# A minibinder against a Bacillaceae squalene-hopene cyclase, one variant at a time

The starting design was an 83-residue helical minibinder that lay against its target mainly through its third helix and the C-terminal loop that follows. The target was a Bacillaceae protein annotated as a squalene-hopene cyclase, and its sequence here may represent a single domain.

Target sequence: MLSRPKSNEYNPHFKGYIGLVPDGHLQNILRNQLEESISFFKAISKEKSEYRYAEGKWSIKEVLGHLVDTERIMCYRLLAIARGDQSPLPSFDENAYNENANFNRLELEQILIEYETVRHATLSLLANLSDETLELEGTVLNHPTTPRAIAYIIAGHELHHLKIINERYL

Starting binder: MTPEQLRRKYELTLRWIEEQGEPPDPELVAAADALRDAIARFAEADANGDPDVDELREAAQNALYAAFDVFFKLDPAPPFHLM

The predicted pose of the binder on its target:
Amino acid sequence: MLSRPKSNEYNPHFKGYIGLVPDGHLQNILRNQLEESISFFKAISKEKSEYRYAEGKWSIKEVLGHLVDTERIMCYRLLAIARGDQSPLPSFDENAYNENANFNRLELEQILIEYETVRHATLSLLANLSDETLELEGTVLNHPTTPRAIAYIIAGHELHHLKIINERYL
Amino acid sequence: MTPEQLRRKYELTLRWIEEQGEPPDPELVAAADALRDAIARFAEADANGDPDVDELREAAQNALYAAFDVFFKLDPAPPFHLM
């Protein structure tokens, strides 16, 4: 089993997200997270799912949509690096993506289907990569970055937002 | 990132600093000022087609990452998202 990414495998910006991820087998962590998050979001009422704890903050639906969009982009970056693609990996405007998505027009269940689909794509890709490939170097946020670091960022970024949802929305 | 994308994140930062009350944290102000200055240099180079534009883009983006670390330390829900 491949160990946690070293600190030089990701932009220090991601350190806080990666630090939230418990020790263990990464693919089990991601799979267990999928099951726990589906249960967590399914327990949220329609009214609460559209709640914003302050002006200018996203609703719970919009936070979940942000998690879905981010994982799609991170999975693309993971794929590109794993395939040895040295092309620039573009950034994205998270606020513009969320504004244009109109996630509040969807039922929470529809967004959860997207979340499940994206996570399964991530898990399937990871299952087909060697440990050597998971350590290949590309560039994310102007920093040398490995596929294993990206996988940890996906897990930690979600844990971060789940913590915020529990503390500020529920 | 383009100058406009960076400027949008800076404007969110200004609004967020205003919401934190007075006086603003000096480290936060210093990070926001450094970001503003780096964006201005990048924007000027971009408009003029300067040969250093890629270097200045990187500097502005690094200033953004550094500012985010300061903001995240103060509030785990900072004024913008950066993935």

On the binder's first helix, Arg8 and Lys9 formed salt bridges with target Asp93 and Glu94, respectively. Along the third helix, Glu58, Gln61 and Tyr65 met the target around Leu141 and Asn142, while Phe68 and Phe72 rested on target His13 and His160. The binder's loop then ran from Asp75, paired with target Arg168, to Met83, which sat among largely nonpolar target side chains.

All the structures and binding outcomes described here came from computation, and none was measured.

## 1. H81S

Replacing His81 in the binder's loop with serine made predicted binding far weaker than in the starting design. The histidine ring had rested against target Trp58, His66 and Glu94. Serine is probably too short to fill that space, although the variant could not be placed reliably enough to confirm this.

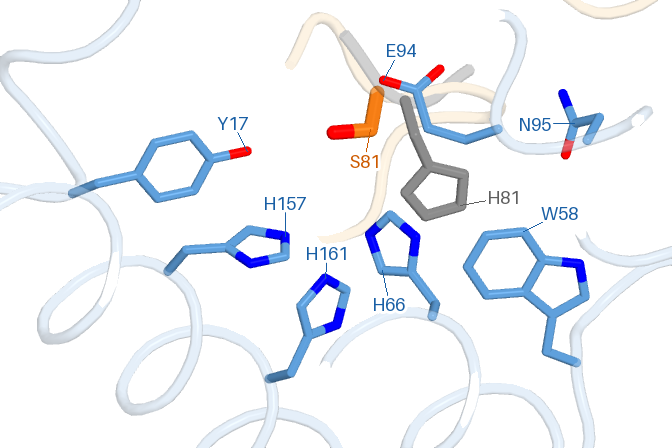
H81S, with the old side chain in gray, the new one in orange and target residues, including Trp58, His66 and Glu94, in blue. Dashes in these pictures mark polar contacts in a single prediction; the text follows the consensus of the predictions, so the two can differ.

## 2. D75W

The loop mutation D75W was predicted to impair binding severely. Binder Asp75 had formed a salt bridge with target Arg168, which a neutral tryptophan cannot do. With no dependable model of the complex, the lost charge and the added bulk both remained plausible causes.

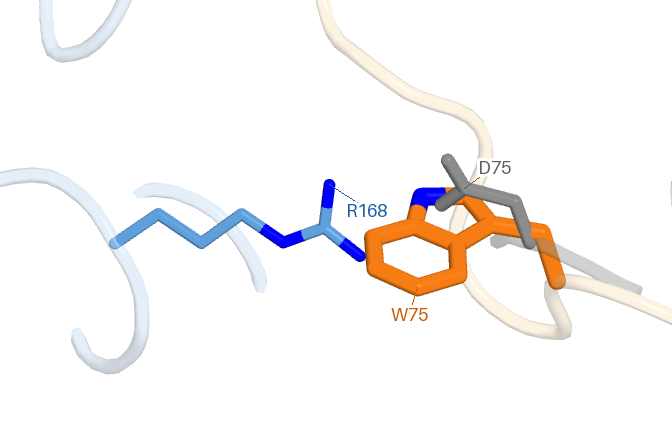
D75W beside target Arg168, with the variant overlaid on the earlier design's pose.

## 3. E58G

E58G, in the third helix, left predicted binding about the same, and the starting design remained the current lead. Glu58 had leaned on target Asn142, whereas glycine hardly reached it, and the hydrogen bond from binder Gln61 to Asn142 also disappeared. These contacts apparently contributed little in their original form.

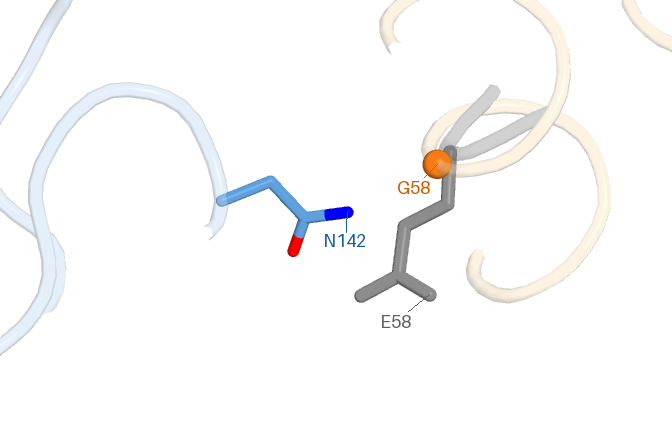
E58G next to target Asn142.

## 4. P76D

Aspartate in place of loop residue Pro76 was computed to be roughly neutral and was not kept. The backbone hydrogen bond to target His160 and the contact with Ile164 both survived. Asp76 added salt bridges to target Lys163 and Arg168 but also came close to Glu167, so repulsion between like charges may have offset the new attractions.

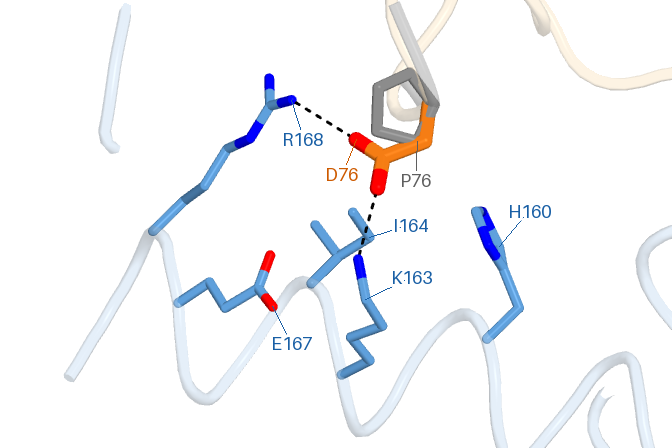
P76D among target His160, Lys163, Ile164, Glu167 and Arg168.

## 5. M83F

The M83F variant was predicted to bind worse. The binder's terminal methionine had nestled among target Phe14, Tyr17, Thr70, Met74, Phe92 and His157, with its backbone hydrogen-bonded to Arg77 and Glu94. Phenylalanine gave no trustworthy placement. It is also hydrophobic, but its broad, rigid ring may not fit where a slender, flexible chain did.

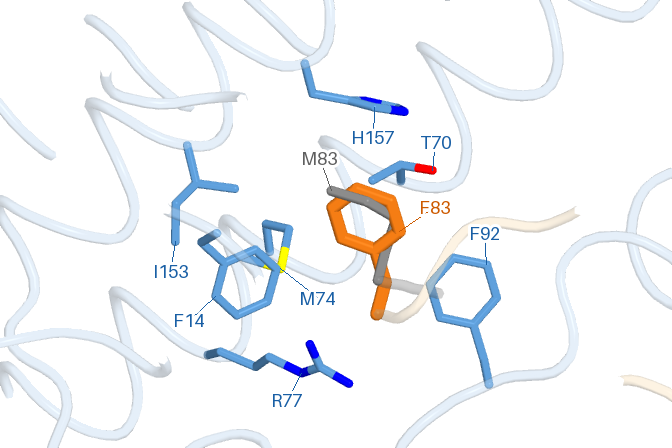
M83F with surrounding target residues, including Phe14, Met74, Phe92 and His157.

## 6. R8N/Y65W

Together, R8N in the first helix and Y65W in the third were computed to be unfavorable. Arg8 had paired with target Asp93, and Tyr65 had lain against target Asn11 and Leu141. The variant's position on the target was uncertain. Removing the charge, enlarging the ring or both could have been responsible.

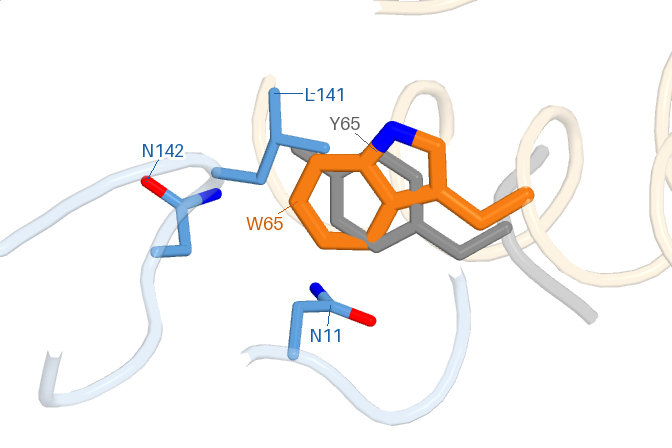
The Y65W mutation near target Asn11, Leu141 and Asn142.

## 7. Q61E

Predicted binding became stronger with Q61E in the third helix, and this variant became the current lead. Glu61 hydrogen-bonded to target Asn142, as glutamine had. Elsewhere, binder Asn62 gained a hydrogen bond to Asn142, and binder Phe72 came to rest on target Tyr17.

A carboxylate is a strong acceptor for the amide hydrogens of asparagine, which may explain the gain. The added contacts also suggest that the helix settled a little differently.

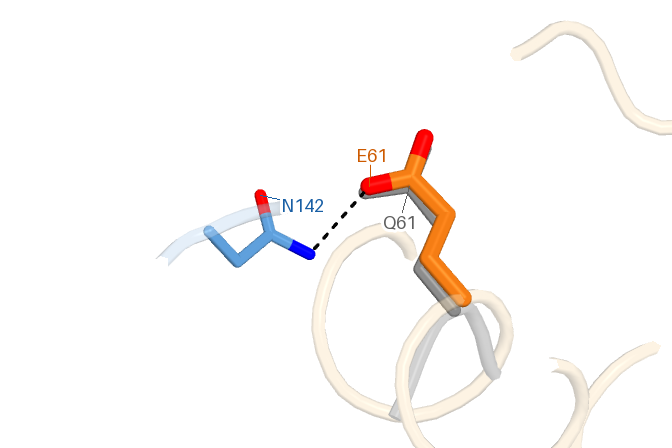
Q61E facing target Asn142.

## 8. R8K

R8K made no appreciable difference to predicted binding and was not carried forward. Arginine's salt bridge to target Asp93 gave way to a marginal contact from lysine. That bridge therefore seemed dispensable, which casts some suspicion on Y65W in variant 6. Lysine retains a positive charge that asparagine lacks, however, so the question stayed open.

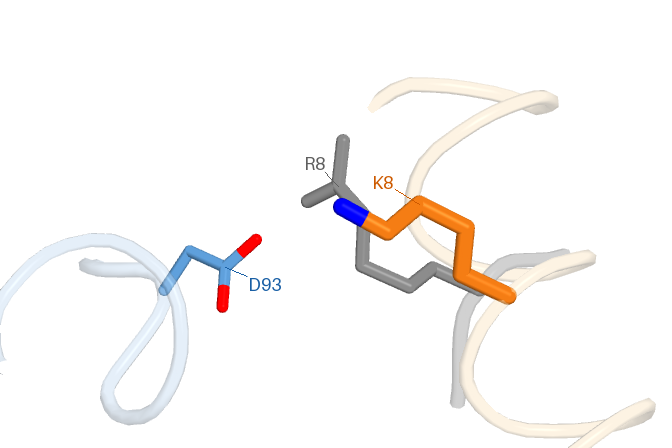
R8K opposite target Asp93.

## 9. P76N/L82R

The double loop mutation P76N/L82R was predicted to bind far worse than the current lead, and no reliable complex emerged. Pro76 had contacted target His160 and Ile164, while Leu82 had lain against target His13 and made a backbone hydrogen bond to it. Since position 76 had tolerated aspartate, the long, charged arginine at 82 is the likelier cause, but neither mutation was tested alone.

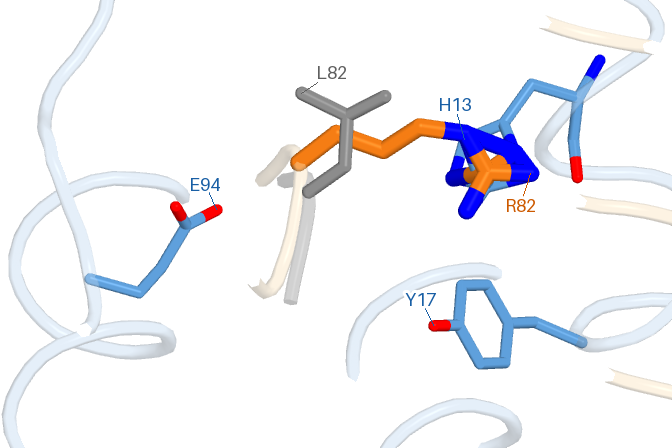
The L82R mutation with target His13, Tyr17 and Glu94.

## 10. D69E

With D69E in the third helix, predicted binding was essentially unchanged, and the current lead stood. Asp69 had only grazed target His13, and glutamate merely brushed Pro12 and His13. Lengthening the acidic side chain seemed to offer this surface nothing useful.

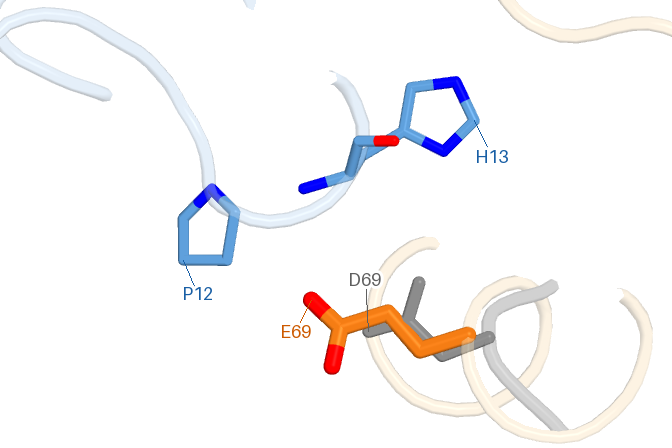
D69E alongside target Pro12 and His13.

## 11. M83Q

Changing Met83 to glutamine was computed to be strongly unfavorable, and left the binding mode unresolved. Glutamine has about the reach and flexibility of methionine but ends in a polar amide. Burying that group near target Phe14, Met74 and Phe92 would probably cost it hydrogen bonds to water without adequate replacements. Read with M83F, this suggests that the pocket selects for both shape and nonpolar character.

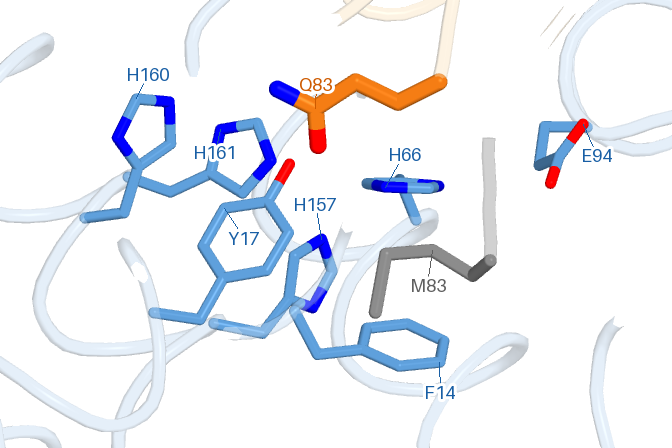
M83Q overlaid on the earlier design's pose, near target residues including Phe14, Tyr17, His66 and His157.

## 12. F80Q

F80Q, in the loop, was predicted to impair binding. Phe80 had made only glancing contact with target Asn95, and Gln80 scarcely reached Lys57, so the direct contacts explain little.

The neighbors changed more. Binder Pro76 lost its contact with target Ile164, and binder His81 came away from Trp58 and Glu94. New hydrogen bonds, from His81 to target Tyr17 and from binder Asp69 to target His13, evidently did not compensate. Phe80 may help hold the loop in the shape its neighbors need.

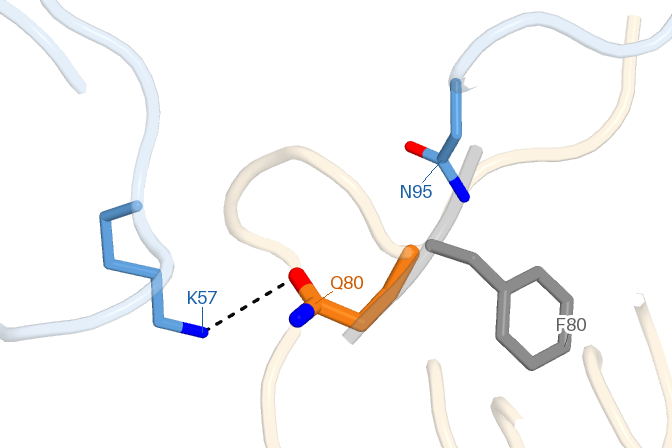
F80Q with target Lys57 and Asn95.

## 13. E61R/F72L

Predicted binding was far weaker when E61R and F72L were combined in the third helix. Glu61 had hydrogen-bonded to target Asn142, and Phe72 had touched both Tyr17 and His160 of the target. Arginine cannot accept a hydrogen bond as glutamate does, and leucine lacks an aromatic face. Either could have mattered, and the variant had no credible placement to help separate them.

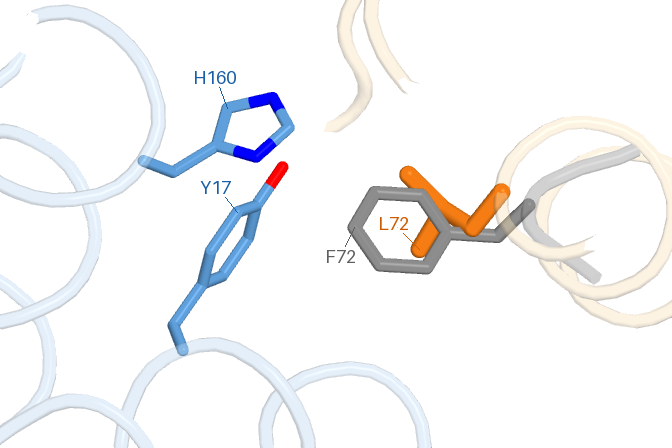
The F72L mutation near target Tyr17 and His160.

## 14. F68S/M83L

The F68S/M83L variant was predicted to bind much worse, with no well-defined position on the target. Serine removed the third-helix ring that had covered target His13, while leucine put a shorter, branched side chain where Met83 had filled its pocket. The other mutations at 83 make leucine a reasonable suspect, but the loss cannot be assigned to it alone.

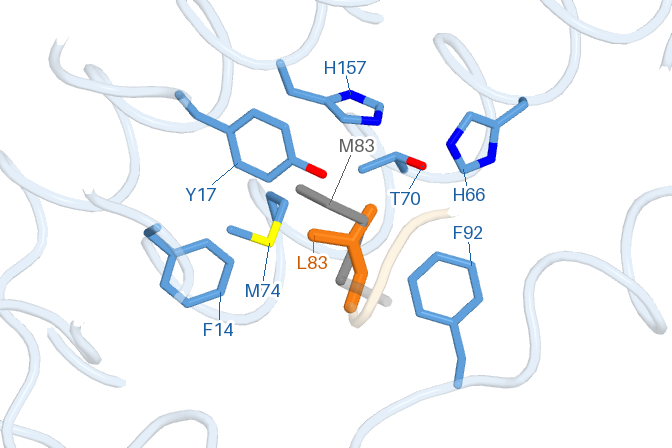
The M83L mutation amid target residues including Phe14, Tyr17, Met74 and Phe92.

## 15. Y65F

Removing the hydroxyl of Tyr65 through Y65F had little effect on predicted binding, so tyrosine stayed. In the current lead the ring lay against target Leu141, and phenylalanine kept that contact while also meeting Asn142. The hydroxyl appeared unnecessary on this part of the target.

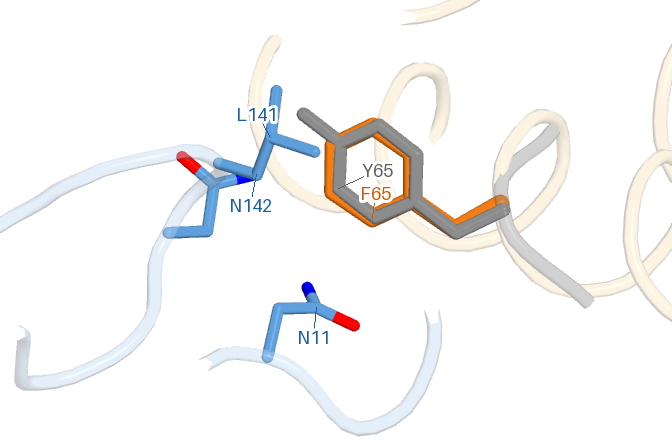
Y65F beside target Asn11, Leu141 and Asn142.

## 16. A77D

The loop mutation A77D was predicted to improve binding, and it joined Q61E in the current lead. Ala77 had offered only a backbone hydrogen bond to target Lys57. Aspartate kept it and added a salt bridge to the same lysine, a hydrogen bond to target Tyr53 and contact with Ile164.

These gains seemed to outweigh the loss of contact between binder Phe72 and target Tyr17. Unlike the aspartate tried at 76, this one found partners without a close like charge, which may explain why adjacent positions responded differently.

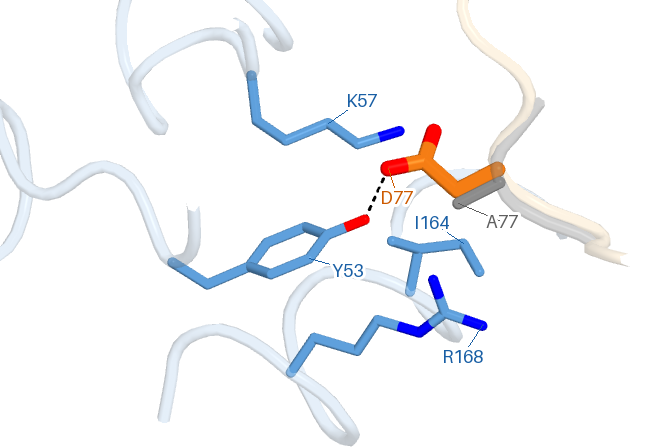
A77D among target Tyr53, Lys57, Ile164 and Arg168.

## 17. H81N

H81N was computed to be about neutral and was not adopted. Asparagine preserved the contacts with target Trp58, His66 and Glu94 and added a hydrogen bond to target His161. Given the large loss with serine, position 81 seems to need enough size to reach these neighbors, and a flat, polar amide can apparently stand in for the ring.

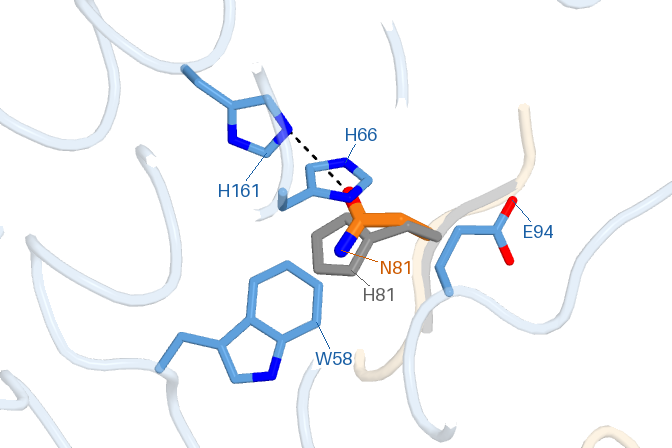
H81N with target Trp58, His66, Glu94 and His161.

## 18. E58V/D69I

The third-helix pair E58V/D69I was computed to be favorable and became the current lead. Val58 rested on target Asn142, as glutamate had. Ile69 settled against target Pro12 and His13, where aspartate had hardly made contact, and binder Phe72 regained target Tyr17.

A nonpolar side chain plausibly suits the proline and histidine rings better than either acid tried at 69. Still, the two mutations arrived together and each removed a negative charge, so the gain belongs to the pair.

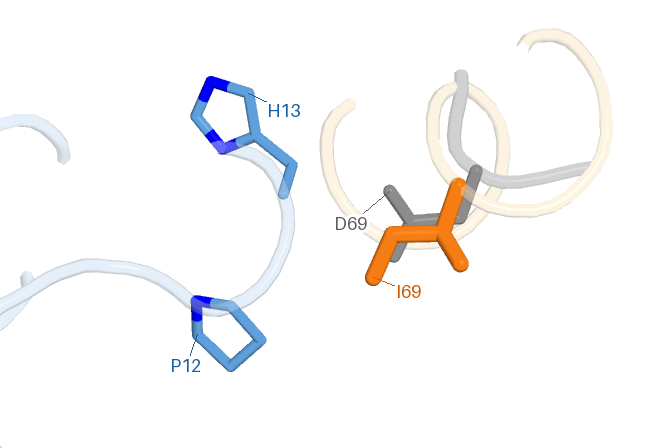
The D69I mutation beside target Pro12 and His13.

## The final design and what the target wants

The best design overall was variant 18, carrying E58V/Q61E/D69I/A77D. Its predicted binding was far stronger than that of the starting design, and its interface was modelled with confidence.

Final binder: MTPEQLRRKYELTLRWIEEQGEPPDPELVAAADALRDAIARFAEADANGDPDVDELRVAAENALYAAFIVFFKLDPDPPFHLM

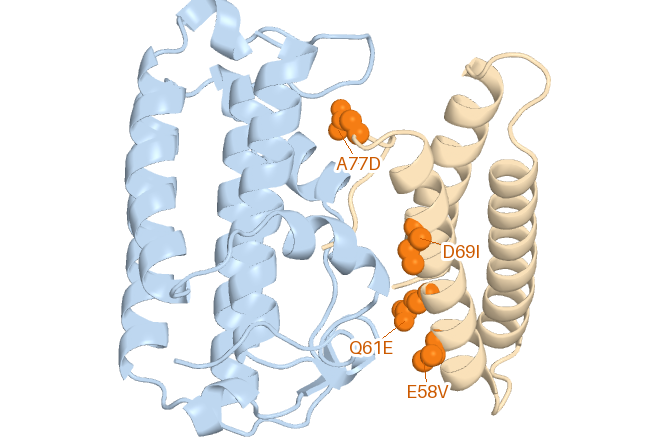
The final complex, with the target in pale blue, the binder in pale orange and the side chains that differ from the start as orange spheres.

The predictions favored a binder anchored by its C-terminal loop. That meant a flexible, nonpolar methionine at 83 for the pocket around target Phe14, Met74 and Phe92, and histidine or asparagine at 81 against target Trp58 and His66. Aspartates at 75 and 77 suited target Arg168 and Lys57. Phe80 was worth keeping despite its slight direct contact, as probably was Leu82.

On the third helix, the predictions favored glutamate at 61 for target Asn142 and, as a pair, nonpolar residues at 58 and 69. Either tyrosine or phenylalanine served at 65. Keeping Phe68 and Phe72 against target His13, Tyr17 and His160 looked prudent, though each was changed only alongside another mutation.

The changes to avoid, according to the predictions, were an aromatic ring or a polar amide at 83, serine at 81, glutamine at 80 and tryptophan at 75. Salt bridges had to be judged by their surroundings: the one at binder position 8 could be lost at little predicted cost, and new ones at 76, close to target Glu167, brought no predicted gain.